# A minibinder against an AbiEi antitoxin domain

The starting design is a 65-residue helical minibinder that lays two helices and their acidic connecting loop against an AbiEi antitoxin C-terminal domain-containing protein from *Actinotignum urinale*.

Target: MEPTQTCNRKEGVVIGDEGLQGMADNTLRILRYHGLLVEISQNVYAPKDLVATSSLRARMVELCAPRGAIACLLCAHWIYTGRWPANYLPHFSFAHPKSSRNPVVMRKNIPEYQLRYFADFPVTTPLKTLQDIAERYPLDTVFSCALNLVYSKHLTAQEISIVASYLDSKRYSTARKGLHSIARYLAST

Starting design: MSDETRRRLRKLAEHLGPAKARILLRLVDAFDEVPDDDDDDDDEEVVRILATELAAIQRWQREQS

Predicted structure:
């Protein structure tokens, strides 16, 4: 066995399918070219059919999550919607009460009422996910994620208004106003 | 939003395709109905961003069906 075959790990790791383990890099490149593998984080790939639903996407993320981690932010948004906002590459993002190592991006415990479980794997609720995004990302990302969550039927217009009401600092006034506007627009449709 | 910003946005809509114009004009109306709890001059930027994002997601939704 080749003990220095680290190029497979540098080229990418395929998860979720035992039949793809040990495939040559050229074969994996061909599968990616034909859209049969989906990148879910930097150099991490999953078969396309294993990321087709929120439950399947959550399972794929769980396989890469540190013990005790909670999926959050754009990773949680991807779990719910299957989409990434423009200008973002696929990546993991987790919350954890004690770890601060990548890909843990929020060192905190999140209360149970703000969690949704896919089997035993915790993900921030769609409402908490949008709230966290609105506090940390540019306006175009915030509005894209809000719309993605609504059009995928994980949030309602009323829930967007609730997120806006939670953004009560002047720092968030523009995001709050935009989220209220989205809610009003959707209610008039 | 100010009367001038509303006027600029409505004039912009005249130069857009019908689908984007409808989205933008509905956003102007929706924005005017939002509770205003501070002074914020970003109204035009917000409407422009929202019109772009709404047009994109609605196009994506049509392509899914």
């Amino acid at each position: 066995m080749e003990p220095t075959q680290t190029c497979n790990r540098k080229e990418g790791v395929v998860i979720g399918d035992e039949g793809l383990q040990g495939m040559a890099d050229n074969t994996l490149r061909i599968l990616r070219y034909h859209g049969l593998l989906v990148e879910i984080s930097q150099n991490v790939y999953a078969p396309k059919d294993l990321v087709a639903t929120s439950s399947l996407r959550a399972r794929m993320v769980e396989l890469c999550a540190p013990r005790g981690a909670i999926a959050c932010l754009l990773c949680a948004h991807w779990i719910y919607t299957g989409r990434w906002p423009a200008n973002y590459l696929p990546h993991f993002s987790f919350a954890h009460p004690k770890s601060s190592r990548n890909p843990v991006v929020m060192r905190k415990n999140i209360p149970e009422y703000q969690l949704r479980y896919f089997a035993d794997f915790p993900v921030t609720t769609p409402l908490k996910t949008l709230q966290d995004i609105a506090e940390r990302y540019p306006l175009d990302t915030v509005f894209s994620c809000a719309l993605n969550l609504v059009y995928s039927k994980h949030l309602t217009a009323q829930e967007i208004s609730i997120v806006a009401s939670y953004l009560d600092s002047k720092r968030y006034s523009t995001a709050r106003k935009g989220l209220h506007s989205i809610a009003r627009y959707l209610a008039s449709t | 939003m100010s009367d001038e910003t509303r006027r600029r946005l409505r004039k912009l809509a005249e130069h857009l395709g019908p689908a984007k114009a409808r989205i933008l004009l509905r956003l102007v109306d929706a924005f005017d109905e939002v509770p205003d709890d501070d002074d914020d001059d970003d109204d035009e930027e917000v409407v422009r961003i929202l019109a772009t994002e709404l047009a994109a997601i609605q196009r994506w939704q049509r392509e899914q069906s």

Binder helix 2 lies along the target's Lys177, Arg184 and Tyr185, the loop reaches Arg176, and helix 3 covers Phe143, Leu147 and Tyr151. Residues numbered above 65 are always the target's. All structures and binding effects here are computed, not measured, and may be mistaken. Each design modifies the template, meaning the best design so far.

## The two contact helices

What follows from Arg26 to Gln with Ile57 to Glu? The prediction hardly moves. Gln26 still rests on Tyr185 but lacks arginine's hydrogen bonds. Glu57 keeps Leu147 and Tyr151, leaves Asn148 and forms a salt bridge with Arg83, which may compensate. The template stays.

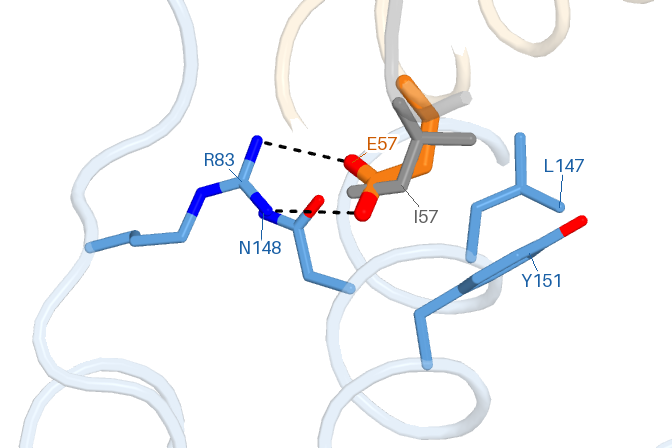
Ile57 to Glu beside Arg83, Leu147, Asn148 and Tyr151, with the old side chain gray, the new one orange and target residues blue. Dashes in these pictures mark polar contacts in a single prediction; a bond that most other predictions lack is treated as absent in the text.

How do Ile23 to Phe, Leu54 to Met and Ile57 to Lys fare? They bring a large predicted loss, and no reliable pose emerges. In the template, Ile23 grazes Tyr185, while Leu54 and Ile57 share Leu147. Lysine might be repelled by Arg83, but any of the three could be responsible.

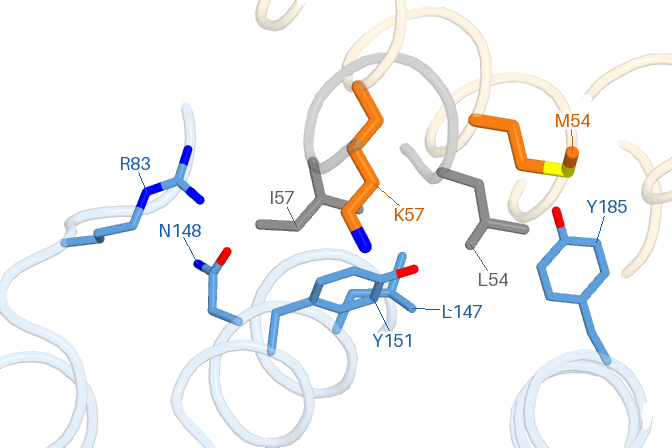
Leu54 to Met and Ile57 to Lys, overlaid on the template's pose near Arg83, Leu147, Tyr151 and Tyr185.

What about Phe31 to Tyr with Trp60 to Ala? This design comes out ahead in the prediction and becomes the template. Tyr31 keeps the ring against Lys177 and adds Ser181, a plausible partner for a more polar side chain. Ala60 gives up most of tryptophan's contact with Arg83. Elsewhere, Arg26 gains a hydrogen bond to Tyr185 and Asp42 loses one to Thr174. Neither replacement can be credited alone.

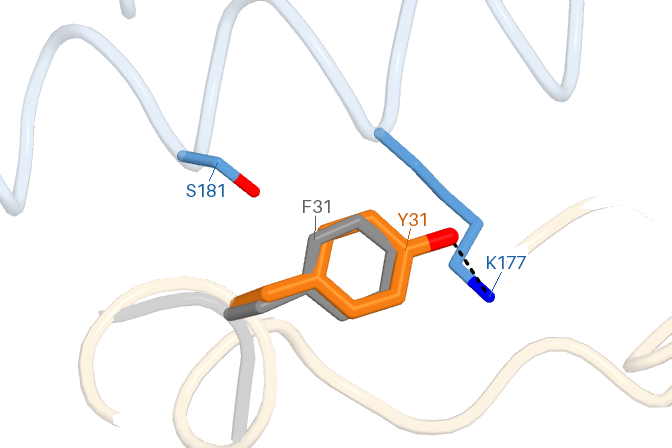
Phe31 to Tyr beside Lys177 and Ser181.

Suppose Tyr31 to Phe and Ala60 to Trp restore the originals, alongside Glu53 to His? The model rates this level with the template, which stays. Glu53 sits near the like-charged Asp140, whereas histidine hydrogen-bonds to it and touches Phe143, Ser144 and Leu147. That closer match may offset the reversions.

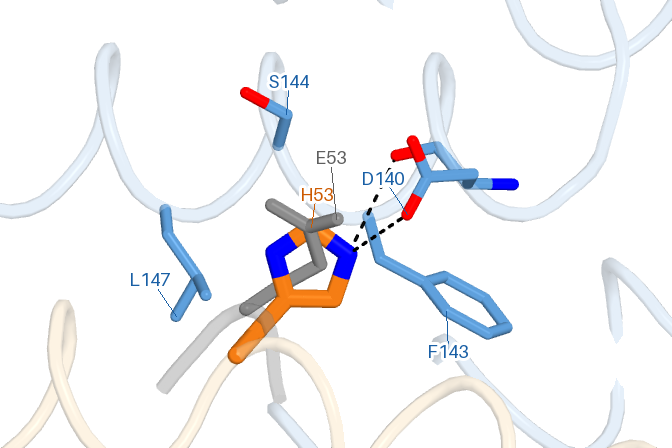
Glu53 to His among Asp140, Phe143, Ser144 and Leu147.

What do Arg26 to Tyr, Pro35 to Asp and Leu54 to Ile do? They are computed to be unfavorable. Tyr26 hydrogen-bonds to Ser188 but, unlike arginine, not to Tyr185. Asp35 loses proline's faint touch on Arg184, while Ile54 keeps leucine's partners. Leu27 and Ala30 both leave Tyr185, suggesting that helix 2 sits less snugly.

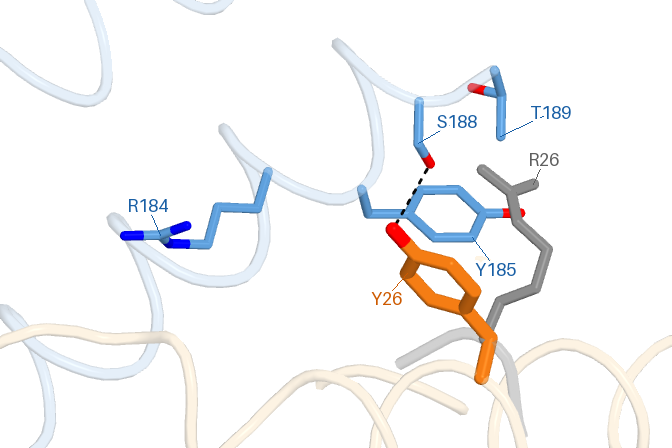
Arg26 to Tyr near Arg184, Tyr185, Ser188 and Thr189.

And Ala30 to Arg, Ile49 to Gln and Ile57 to Trp? The design is far less likely to bind, by the model, which cannot place it confidently. Arginine may crowd and repel Arg184 where alanine fits closely. Glutamine puts a polar group where Ile49 meets Phe143, and tryptophan may be too bulky beside Leu147 and Tyr151.

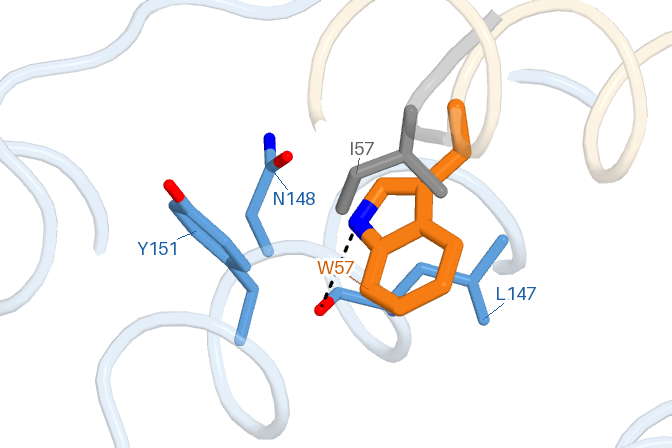
Ile57 to Trp beside Leu147, Asn148 and Tyr151.

## The acidic stretch and its flanking helices

What is the effect of Leu16 to Ile with Asp41 to Leu? The result is a predicted loss. Neither original residue has a steady target contact. Leu41 now lies against Thr174 and Lys177, but the pose shifts, separating Tyr31 from Ser181 and breaking Glu33's salt bridge to Arg184. A new contact can come at the expense of existing ones.

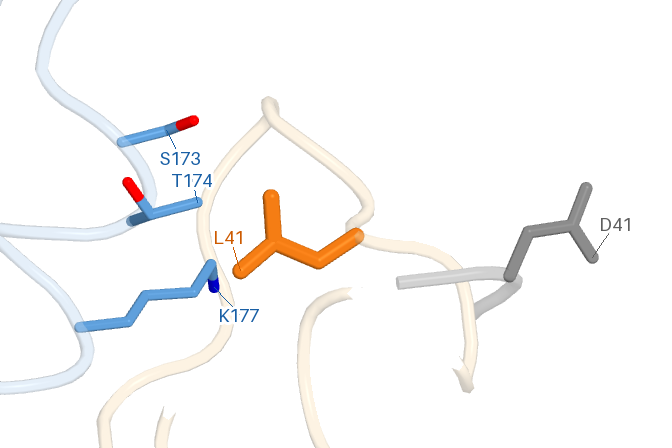
Asp41 to Leu near Ser173, Thr174 and Lys177, with the template overlaid on the new pose.

How does a design with Ala30 to Glu, Tyr31 to Phe and Glu33 to Gln compare? It comes out behind in the prediction. Glu30 trades alanine's packing on Arg184 and Tyr185 for a hydrogen bond to Ser188, and Gln33 lets go of Arg184. Phe31 keeps tyrosine's partners. Leu27 also leaves Tyr185, so looser helix 2 packing is a plausible cause.

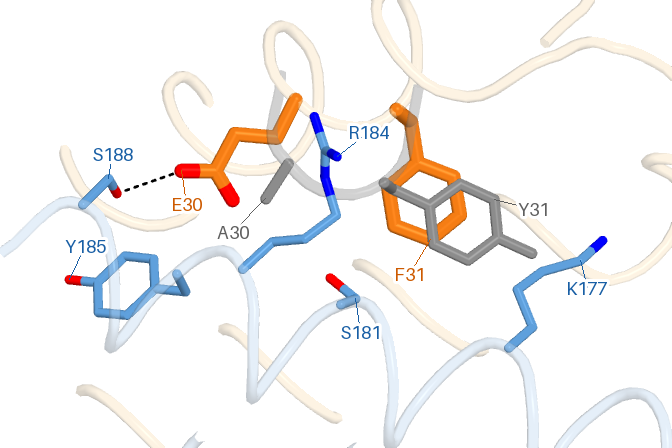
Ala30 to Glu and Tyr31 to Phe near Lys177, Ser181, Arg184, Tyr185 and Ser188.

What happens with Asp40 to Val and Leu54 to Arg? The pair is computed to be strongly unfavorable and yields no trustworthy pose. Asp40 only brushes Lys177 in the template, but Leu54 nestles against Leu147 and Tyr185. Burying a charge there is the likelier problem, though it is not tested alone.

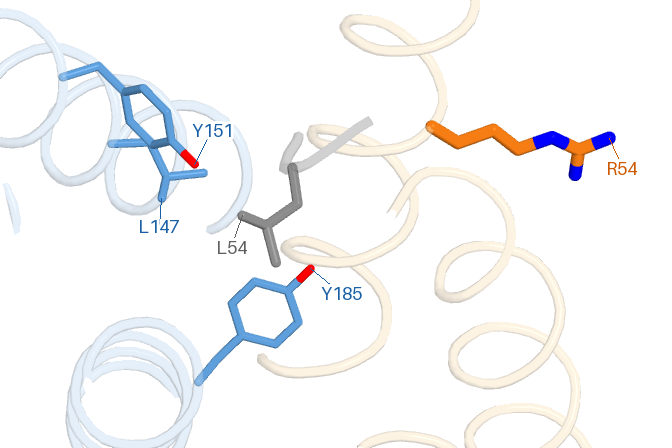
Leu54 to Arg, overlaid on the template's pose near Leu147, Tyr151 and Tyr185.

Where do Ile23 to Tyr, Leu27 to Ile and Glu33 to Tyr lead? The design falls far behind in the prediction. Tyr23 presses more fully on Tyr185, but Ile27 loses it, and Tyr33 moves from Arg184 to Lys177. Asp32 picks up a salt bridge to Arg184 while Arg26 and Ala30 shed contacts, suggesting that helix 2 is displaced.

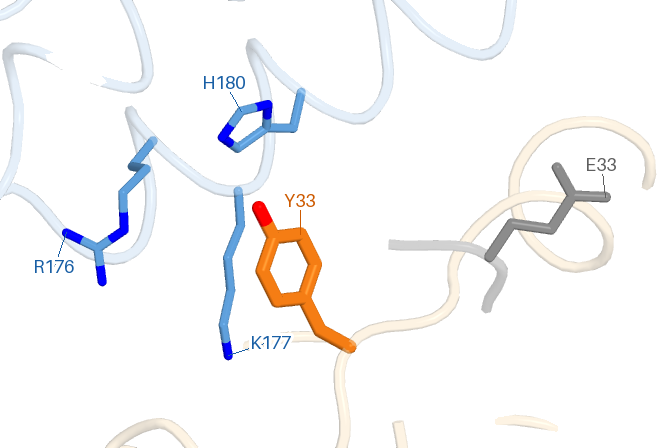
Glu33 to Tyr near Arg176, Lys177 and His180, with the template overlaid on the new pose.

What comes of Glu53 to Ala, Ile57 to Thr and Gln64 to Asn? Predicted binding is about unchanged, and the template stays. Ala53 removes the repulsion with Asp140 and touches Phe143 instead of Ser144. Thr57, branched like isoleucine, keeps Leu147 and Tyr151 but misses Asn148. Position 64 still just skims Arg83.

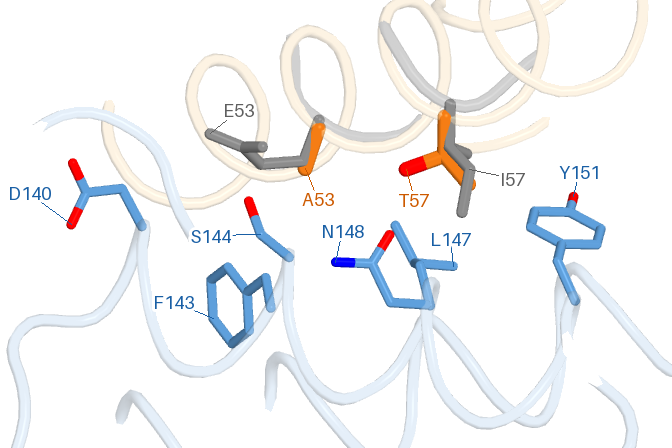
Glu53 to Ala and Ile57 to Thr near Asp140, Phe143, Ser144, Leu147, Asn148 and Tyr151.

How about Asp38 to Asn, Asp40 to Glu and Gln64 to Asn? They give a predicted gain and form the new template. Asn38 reaches Ser173, where aspartate had no steady contact. Glu40 loses a faint touch on Lys177, and Asn64 changes little. Asp42 regains its hydrogen bond to Thr174, while Asp43 loses its salt bridge to Lys177. Removing a charge from this crowded acidic stretch may help, but the contacts do not clearly explain the gain.

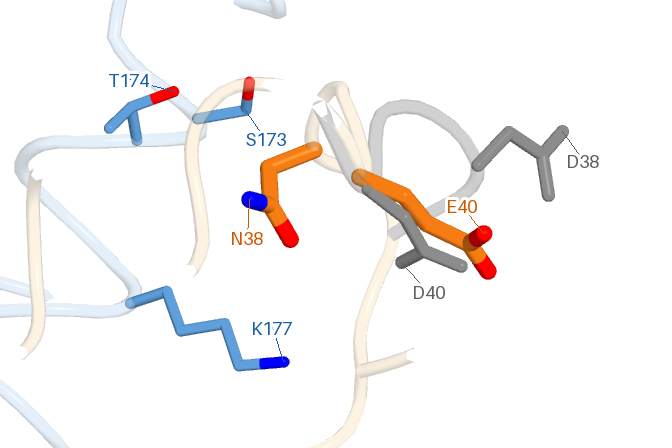
Asp38 to Asn and Asp40 to Glu near Ser173, Thr174 and Lys177, with the previous template overlaid on the new pose.

What do Asp36 to Glu and Gln61 to Arg change? The model finds little difference, so the template stands. The longer Glu36 moves its salt bridge from Lys177 to Arg176; Asp37 releases Arg176 and Asp43 takes up Lys177. The acids seem to swap partners. Arg61 stays on Tyr151 and adds a hydrogen bond to its backbone.

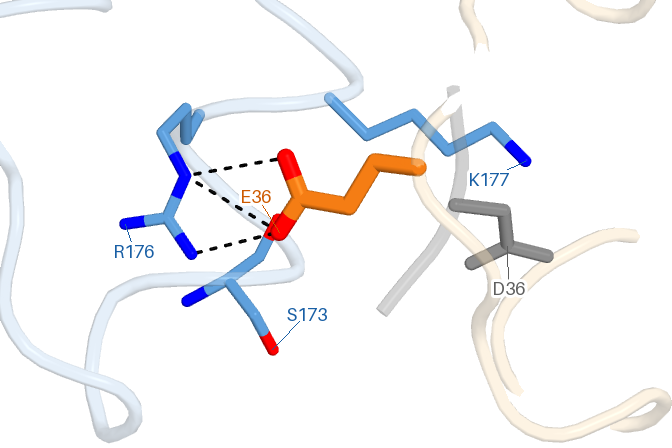
Asp36 to Glu beside Ser173, Arg176 and Lys177.

What if the replacements are Asp37 to Phe and Asp42 to Trp? A large predicted loss follows, with no dependable pose. The rings cannot reproduce Asp37's salt bridge to Arg176 or Asp42's hydrogen bond to Thr174 in the same way, and their bulk may not fit this polar surface.

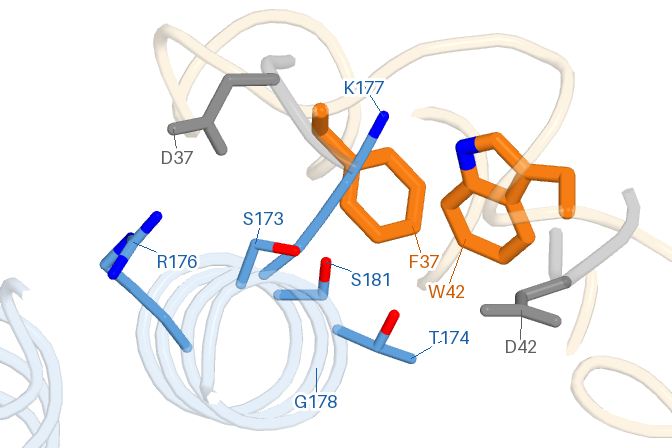
Asp37 to Phe and Asp42 to Trp, overlaid on the template's pose near Ser173, Thr174, Arg176 and Lys177.

How do Asp42 to Gln and Ile57 to Phe perform? The design is less likely to bind, by the model. Gln42 touches Thr174 without aspartate's hydrogen bond. Phe57 keeps Leu147 and Tyr151 but loses Asn148. Glutamate and threonine lose that contact too without a predicted penalty, so ring bulk or the change at 42 is more suspect.

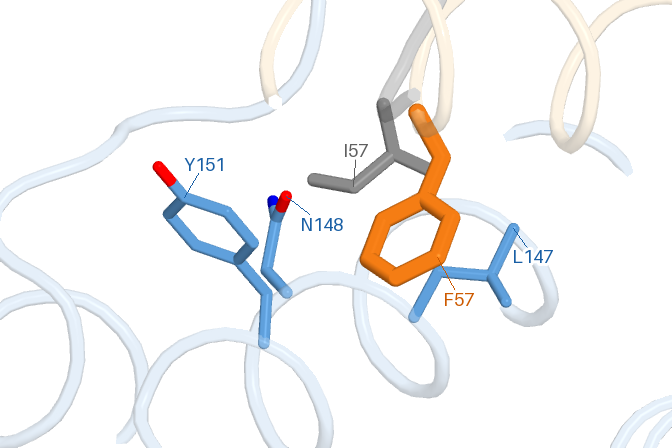
Ile57 to Phe beside Leu147, Asn148 and Tyr151.

## Around the target's Arg184

What results from Ile23 to Val with Glu33 to Asp? The prediction is essentially a tie, and the template is kept. Val23 rests on Tyr185, which isoleucine only grazes. Asp33 preserves the packing and salt bridge with Arg184 and adds a backbone hydrogen bond, so a shorter acid appears to fit.

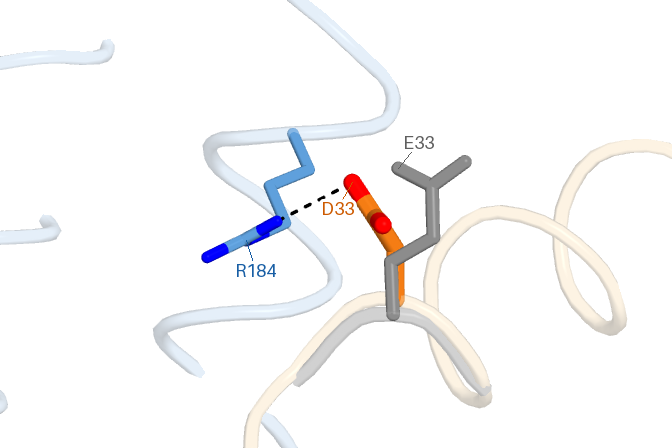
Glu33 to Asp beside Arg184.

And Glu33 to Ala with Arg48 to Glu? The computed effect is neutral, leaving the template in place. Ala33 still touches Arg184 without a salt bridge, and neither residue at 48 has a steady target contact. The bridge thus seems dispensable, and its absence alone probably does not explain the predicted losses with Gln33 and Tyr33.

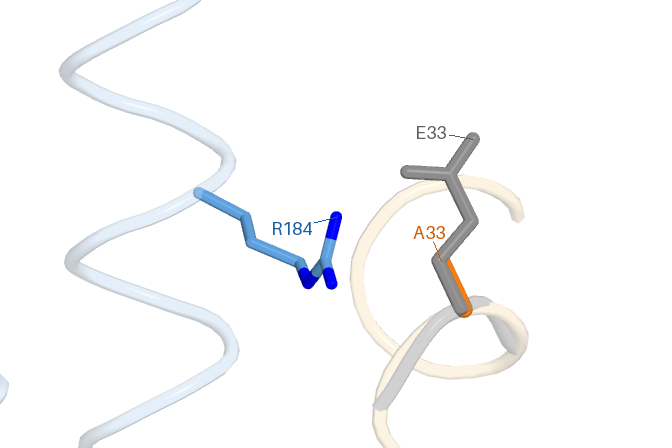
Glu33 to Ala beside Arg184.

## The whole interface

The best design carries Phe31 to Tyr, Asp38 to Asn, Asp40 to Glu, Trp60 to Ala and Gln64 to Asn. It shows a large predicted gain over the start, with a confidently modelled interface.

Final design: MSDETRRRLRKLAEHLGPAKARILLRLVDAYDEVPDDNDEDDDEEVVRILATELAAIQRAQRENS

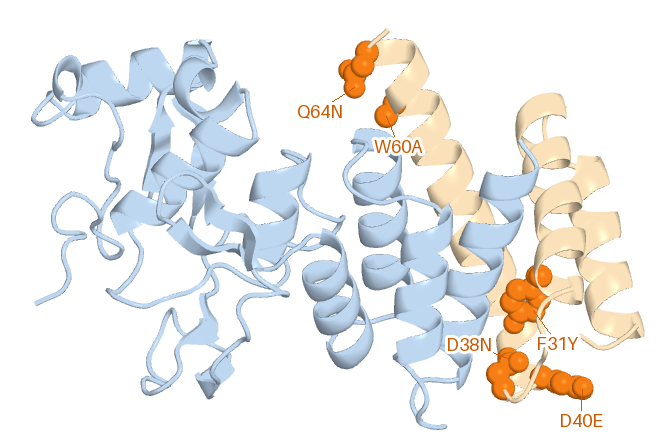
The final complex, with the target pale blue, the binder pale orange and side chains that differ from the start as orange spheres.

The predictions favor the following pattern, inferred from replacements made in groups. On helix 3, nonpolar Val46, Ile49, Leu50 and Leu54 cover the target's Phe143, Leu147, Ile182 and Tyr185. Every design replacing Leu54 falls behind. Position 57 suits isoleucine and tolerates threonine or glutamate, while 53 accepts glutamate, histidine or alanine.

On helix 2, the model favors Arg26, Leu27 and a small Ala30 against Tyr185, with an aromatic ring at 31 on Lys177. Position 33 accepts an acid or alanine beside Arg184. The connecting stretch does best staying polar, with acids at 36 and 37 facing Lys177 and Arg176, Asn38 by Ser173 and Asp42 on Thr174.

The predictions argue against large or charged side chains at 30, arginine at 54, rings or lysine at 57, bulky hydrophobic residues in the acidic stretch, and new contacts that pull helix 2 away from Tyr185.